User: The target is an aldehyde-activating protein from Actinomycetota, possibly a single domain of it.

Target sequence: MSEHHEGGCLCGGVRYRVNGPLRDITTCHCGECRRTHGGAAPYTACPDDQLELLADVGLAWIESPHSTTNAVRGFCANCGSSLFWKAPDRDYTAIAAGSVDEPSGLHSVDHIWWDARADWEVPDGLPTGGTGTSATE

Starting nanobody, numbered sequentially: QVQLQESGGGLVQAGGSLRLSCAASGNTDSIIRMGWYRQAPGKEREFVAGILRGSTNYADSVKGRFTISRDNAKNTVYLQMNSLKPEDTAVYYCAAIASERIRSYWGQGTQVTVSS

Backbone model:
């Protein structure tokens, strides 16, 4: 049985399918993720060649707004859901974990950019990285 | 599939200018972002400039000296490089992100050499 996943935005205008496994969840605490998502952002990912768009009504793209970045973020302009992060020098696409249809089979496994976390965050005991490359970079 | 071809590289004296071009062909309607990256010998490839629907972004090291622009009719992006420094010496690559399959595409690169 081949593993696959589906997901999409709140309004249903953007739908995707992953033809293969998803990476377990890394939560990013960098400043761009916090402002994009209203808090630290849980991300999964898959190889580019396993990601298929089933519907793209409302799919729009922006650059990271506050730094020089090699990435773009995909979101639904109709409902505001954040969905994708993609940098040209990576062979994978990061996917906002909350957009994945359940049951996902995924687990949160670590935090990155932990030193940039919001002052209201409470540690959950998972491994933390201070600074470094996140799924959103 | 998208193909990218850079041109305009060469040898230039410090303080001089060059204009790089990147022509896109193939499924160009799917391109959402184009940009320039560079790699100096022995260094990692680094971001230089990007453009998405007229919004531009630059690495701190080139801001104020380099300008990216896009001619949608020709499916071409340009990098105007002014006040060049020896530190700008690198192979410059054009890259694009396409939305139909969220994928990146790269050109073959063009050499820029800035002599002091």
């Amino acid at each position: 049985m081949s593993e696959h996943h589906e997901g999409g935005c709140l309004c249903g205008g953007v739908r995707y399918r992953v033809n293969g496994p998803l990476r377990d969840i890394t939560t990013c605490h960098c400043g761009e993720c916090r402002r994009t998502h209203g808090g630290a952002a849980p991300y999964t990912a898959c190889p580019d060649d396993q990601l298929e768009l089933l519907a793209d009504v409302g799919l729009a793209w922006i650059e990271s707004p506050h730094s020089t970045t090699n990435a773009v973020r995909g979101f639904c302009a109709n409902c505001g859901s954040s969905l994708f992060w993609k940098a040209p020098d990576r062979d994978y696409t990061a996917i906002a974990a909350g957009s994945v249809d359940e049951p996902s089979g995924l687990h949160s496994v670590d935090h990155i950019w932990w030193d940039a976390r919001a002052d209201w965050e409470v540690p959950d005991g998972l491994p933390t990285g201070g600074t470094g490359t996140s799924a959103t970079e | 599939q998208v193909q990218l071809q850079e041109s305009g590289g060469g040898l230039v004296q410090a303080g001089g200018s060059l204009r790089l071009s990147c022509a896109a062909s193939g499924n160009t309607d799917s391109i959402i972002r184009m940009g320039w990256y560079r790699q100096a010998p022995g260094k990692e490839r680094e971001f230089v400039a990007g453009i998405l629907r007229g919004s531009t972004n630059y690495a701190d090291s080139v801001k104020g000296r380099f300008t990216i622009s896009r001619d949608n009719a020709k499916n071409t992006v340009y990098l105007q490089m002014n006040s060049l420094k020896p530190e700008d010496t690198a192979v410059y690559y054009c890259a694009a992100i396409a939305s139909e399959r969220i994928r990146s595409y790269w050109g073959q690169g063009t050499q820029v050499t800035v002599s002091s």

Model: All structures and binding effects here are predictions from modelled interfaces, not measurements.

User: In the first round, are the binder mutations L52I, S55R and R101D likely to hurt the interaction?

Model: No, predicted binding stays about the same, so the starting design remains the parent. In CDR2, R55 forms a salt bridge with target E63, which serine only grazed. I52 keeps leucine's contact with E63 but loses target I62, so gain and loss may cancel. Position 101, in CDR3, has no steady contact either way.

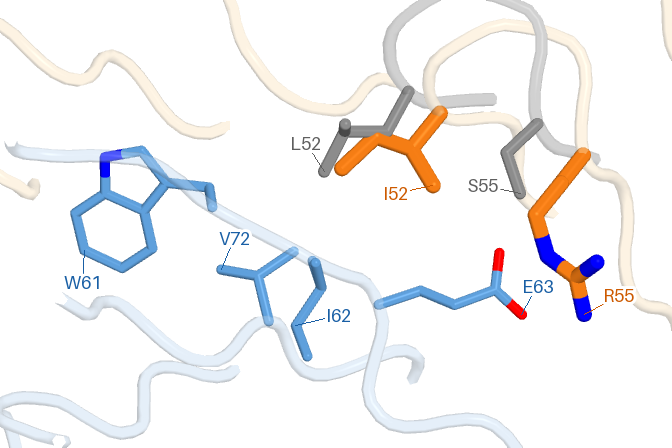
L52I and S55R near target W61, I62, E63 and V72, with old side chains in gray, new ones in orange and target residues in blue. Only one of the repeated predictions is pictured each time, with dashes for its possible hydrogen bonds; the text counts only contacts that most of the models share.

User: If we make G54D, S55R and R101D, do we lose predicted affinity?

Model: No, we gain predicted affinity, and this becomes the parent. R55 now lies against target E63, while positions 54 and 101 make no steady contact before or after. Keeping L52, adding D54 or both could explain the difference from the previous round, so no single mutation gets the credit.

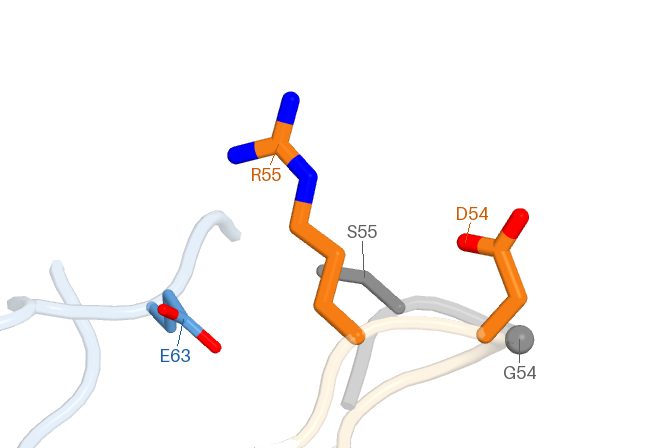
S55R and G54D, shown with target E63.

User: If the binder carried R33Y, I97V and R103N, would predicted binding get stronger?

Model: No, it is predicted to weaken sharply, with no reliable bound structure. In the parent, R33 of CDR1 forms a salt bridge with target E63, hydrogen-bonds to N70 and touches V72. In CDR3, I97 rests against target V72, K86, A87 and P88, and R103 meets D49. The variant removes positive charges and shortens a central hydrophobic side chain, but their effects cannot be separated.

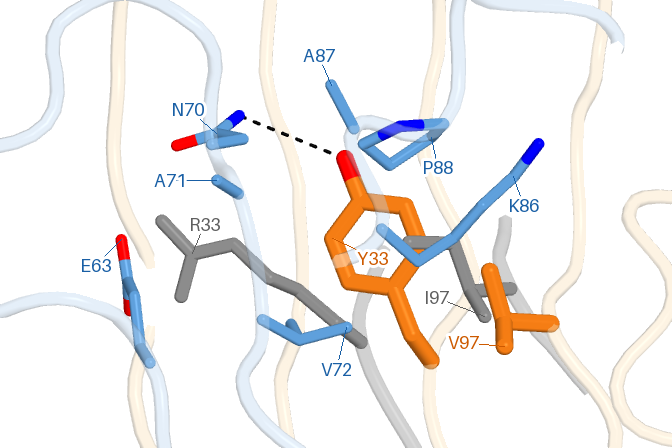
R33Y and I97V with target E63, N70, V72 and K86 to P88.

User: Is the G35N, I97M, E100V variant worth synthesizing, going by its predicted binding?

Model: No, it is predicted to bind far worse, and its placement is again uncertain. The parent's G35 has no steady target contact, and E100 only brushes target L53. I97 is much more involved, so flexible methionine may fit its site poorly, although a new side chain at 35 could also disturb the nanobody itself.

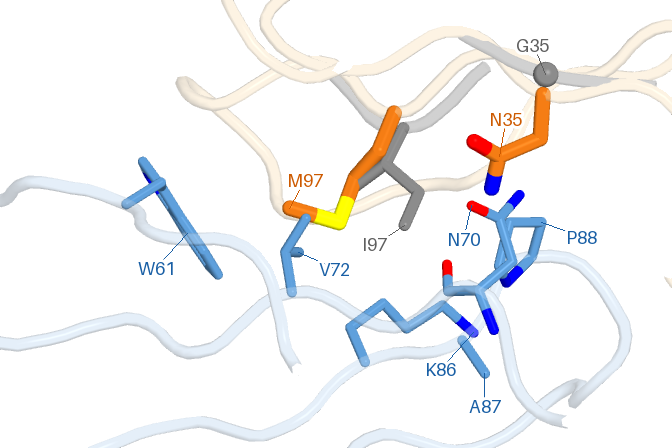
I97M and G35N laid onto the parent's pose, near target W61, N70, V72 and K86 to P88.

User: True or false: I102M would outperform the parent.

Model: False, it is predicted to underperform. I102, in CDR3, nestles among target L51, L53, W61, F84 and K86, a largely hydrophobic patch. Methionine keeps the rest but loses K86, and binder S99 loses its contact with target W61. Compact, branched isoleucine seems to fill this space better.

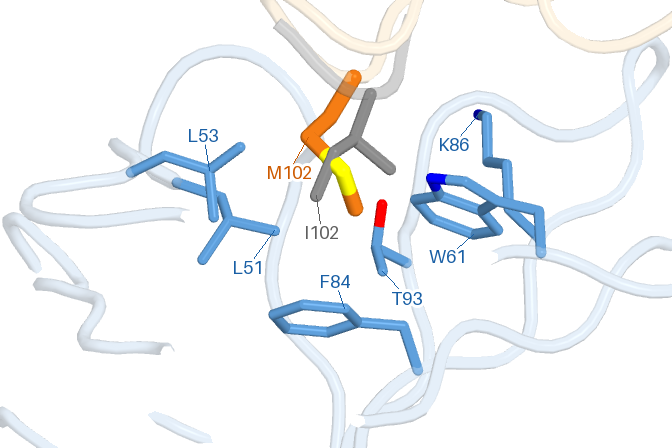
I102M among target L51, L53, W61, F84, K86 and T93.

User: Is R103Y likely to hurt the interaction?

Model: Yes, it is predicted to hurt it. Binder R103 lies against target D49, and tyrosine reaches both D48 and D49. The wider contact brings no benefit, perhaps because a positive side chain suits this acidic helix better than a neutral ring.

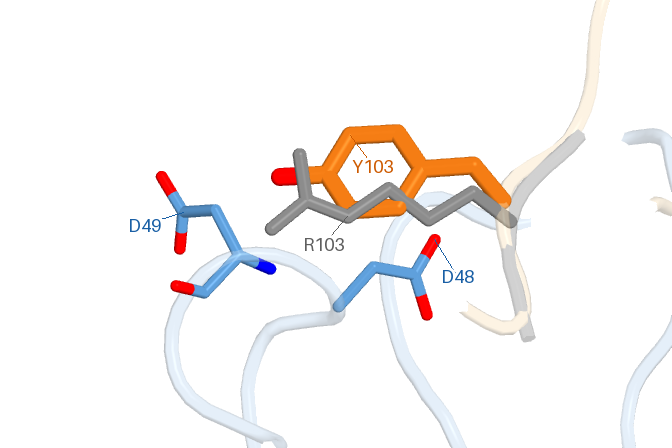
R103Y beside target D48 and D49.

User: If we make S104F, do we lose predicted affinity?

Model: Yes, predicted affinity falls steeply, and no dependable pose emerges. Binder S104 sits against target P88 and hydrogen-bonds to its backbone. Phenylalanine has no hydroxyl to make that bond and is probably too bulky so close to the loop.

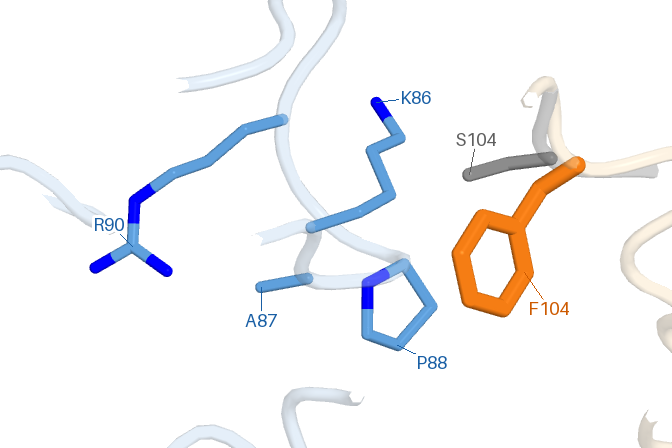
S104F with target K86, A87, P88 and R90.

User: If the binder carried N57T, would modelled binding get stronger?

Model: No, it is expected to stay about the same, so the parent keeps N57. This CDR2 asparagine only skims target E63, P65 and S67. Threonine makes a hydrogen bond to E63, but such a bond at the rim may do little more than replace one with water.

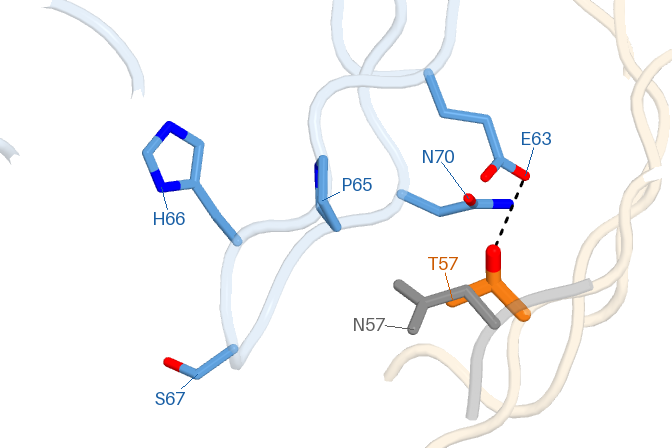
N57T near target E63, P65, H66, S67 and N70.

User: Is R33W worth synthesizing?

Model: Yes, it is predicted to bind far better and becomes the parent. Tryptophan gives up arginine's salt bridge to target E63 and its hydrogen bonds to N70, but keeps touching N70 and V72 and reaches P88. Binder L52 shifts from target E63 to V72, while I97 loses A87. A broad ring covering valine and proline apparently outweighs the polar bonds, so losing that salt bridge need not explain the earlier setback involving R33Y.

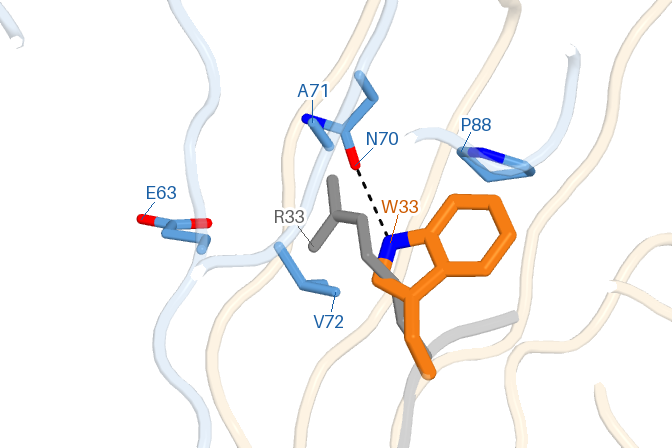
R33W with target E63, N70, A71, V72 and P88.

User: True or false: S99V would outperform this parent.

Model: False, it is predicted to underperform badly. S99, in CDR3, both touches and hydrogen-bonds to target W61. Valine keeps the contact but cannot make the bond. Binder L52 regains target E63, while I102 loses L51. The small hydroxyl may help position CDR3 against the hydrophobic patch.

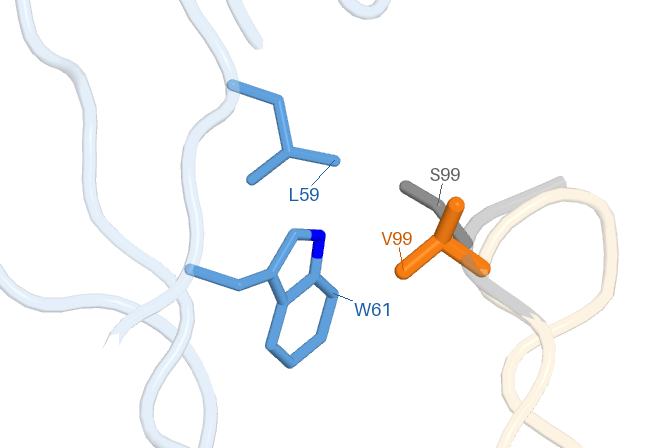
S99V next to target L59 and W61.

User: Is G50Y likely to hurt the interaction?

Model: No, it is actually expected to help, and it becomes the parent. G50, in CDR2, hardly reaches target N70. Tyrosine lies against N70 and E63 and hydrogen-bonds to E63, plausibly filling empty space while giving the acid a partner. Binder L52 trades target I62 for E63, and binder W106 loses P88.

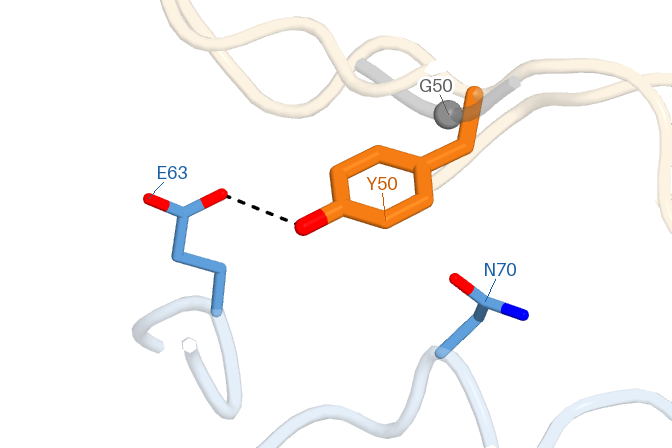
G50Y with target E63 and N70.

User: If we make I102W, do we lose predicted affinity?

Model: Yes, predicted affinity drops sharply. Tryptophan keeps target L51, F84 and K86 but exchanges L53 and W61 for V72 and G74. Although binder W106 regains P88, W33 loses V72 and S99 loses its hydrogen bond to W61. The ring seems too large, unsettling its neighbours. Together with I102M, this suggests that shape matters here as well as hydrophobicity.

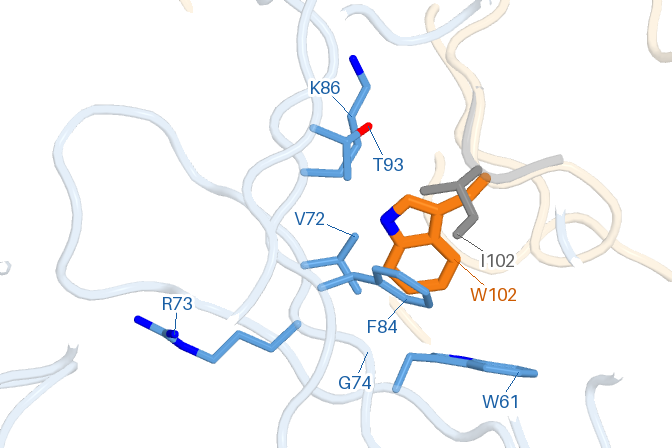
I102W among target W61, V72, R73, G74, F84, K86 and T93.

User: If the binder carried R55K, would computed binding get stronger?

Model: No, predicted binding barely changes, and R55 stays. Arginine forms a salt bridge with target E63 in this parent, whereas lysine simply rests against it. The bridge itself seems to add little, and a nearby positive charge may be enough.

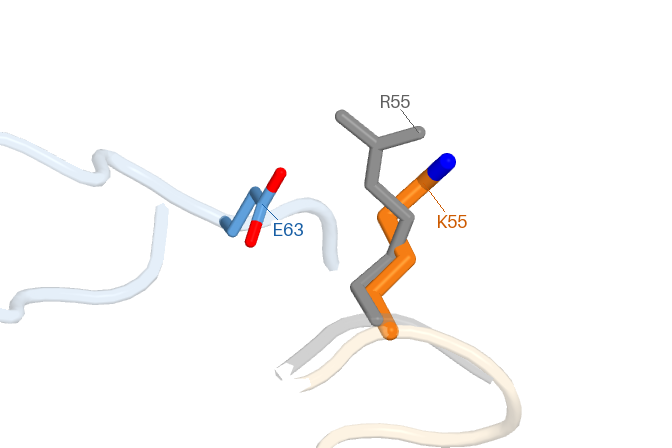
R55K beside target E63.

User: Is L52F worth synthesizing?

Model: Probably not, since predicted binding looks unchanged, and L52 stays. Leucine touches target E63 and V72. Phenylalanine adds W61 and I62, but binder I32 loses V72, so the larger ring may mostly redistribute the packing.

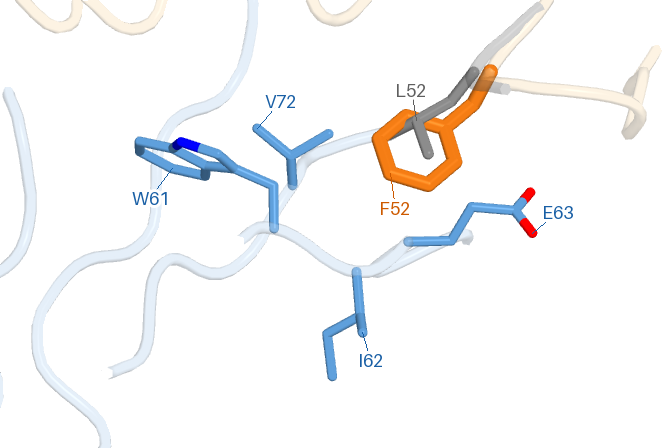
L52F with target W61, I62, E63 and V72.

User: True or false: N57D would outperform the parent.

Model: False, it is expected to underperform. In this parent, binder N57 hydrogen-bonds to target N70, while aspartate makes no steady contact. Neutral threonine is tolerated in an earlier parent, so the trouble may be a negative charge near target E63, as well as the lost bond.

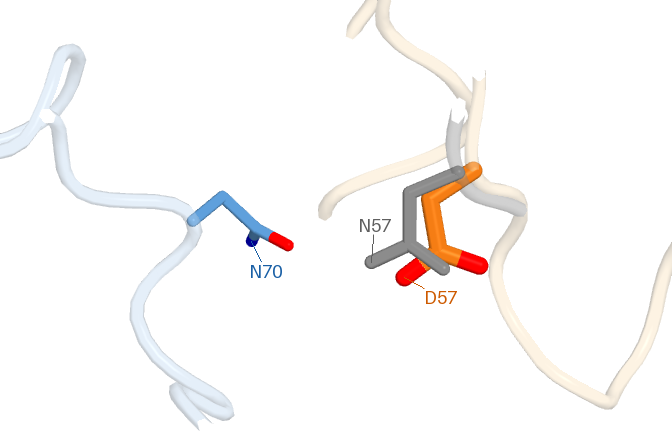
N57D near target N70.

User: Which design is best overall, and what does this target want from a binder?

Model: The best carries R33W, G50Y, G54D, S55R and R101D. It is predicted to bind far better than the start, with a confidently modelled interface.

Final sequence: QVQLQESGGGLVQAGGSLRLSCAASGNTDSIIWMGWYRQAPGKEREFVAYILRDRTNYADSVKGRFTISRDNAKNTVYLQMNSLKPEDTAVYYCAAIASEDIRSYWGQGTQVTVSS

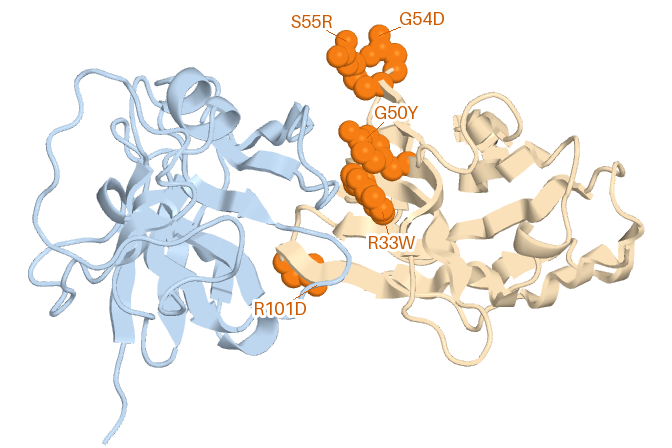
The final complex, with the target in pale blue, the binder in pale orange and side chains that differ from the start as orange spheres.

The predictions favor close hydrophobic packing across the target's strands and the P88 loop. On the binder, that means a broad aromatic W33 over target V72 and P88, and a branched I102 among target L51, L53, W61, F84 and K86. Binder I32 and I97 add to this core, though I97 is never changed alone.

Around the core, they favor small hydroxyl side chains at binder S99 and S104, bonding to target W61 and the P88 backbone, and Y50 filling the space beside target E63 and N70. Positive binder residues suit the acidic spots, with R103 by target D49 and arginine or lysine at 55 by E63. Position 52 accepts leucine or phenylalanine, and 57 a neutral polar residue. D54 and D101 have no established individual role.

The predictions argue against methionine or tryptophan at 102, hydrophobic replacements for the serines at 99 and 104, tyrosine at 103 and a negative charge at 57. Extra contacts alone do not ensure better predicted binding, especially when they displace existing ones.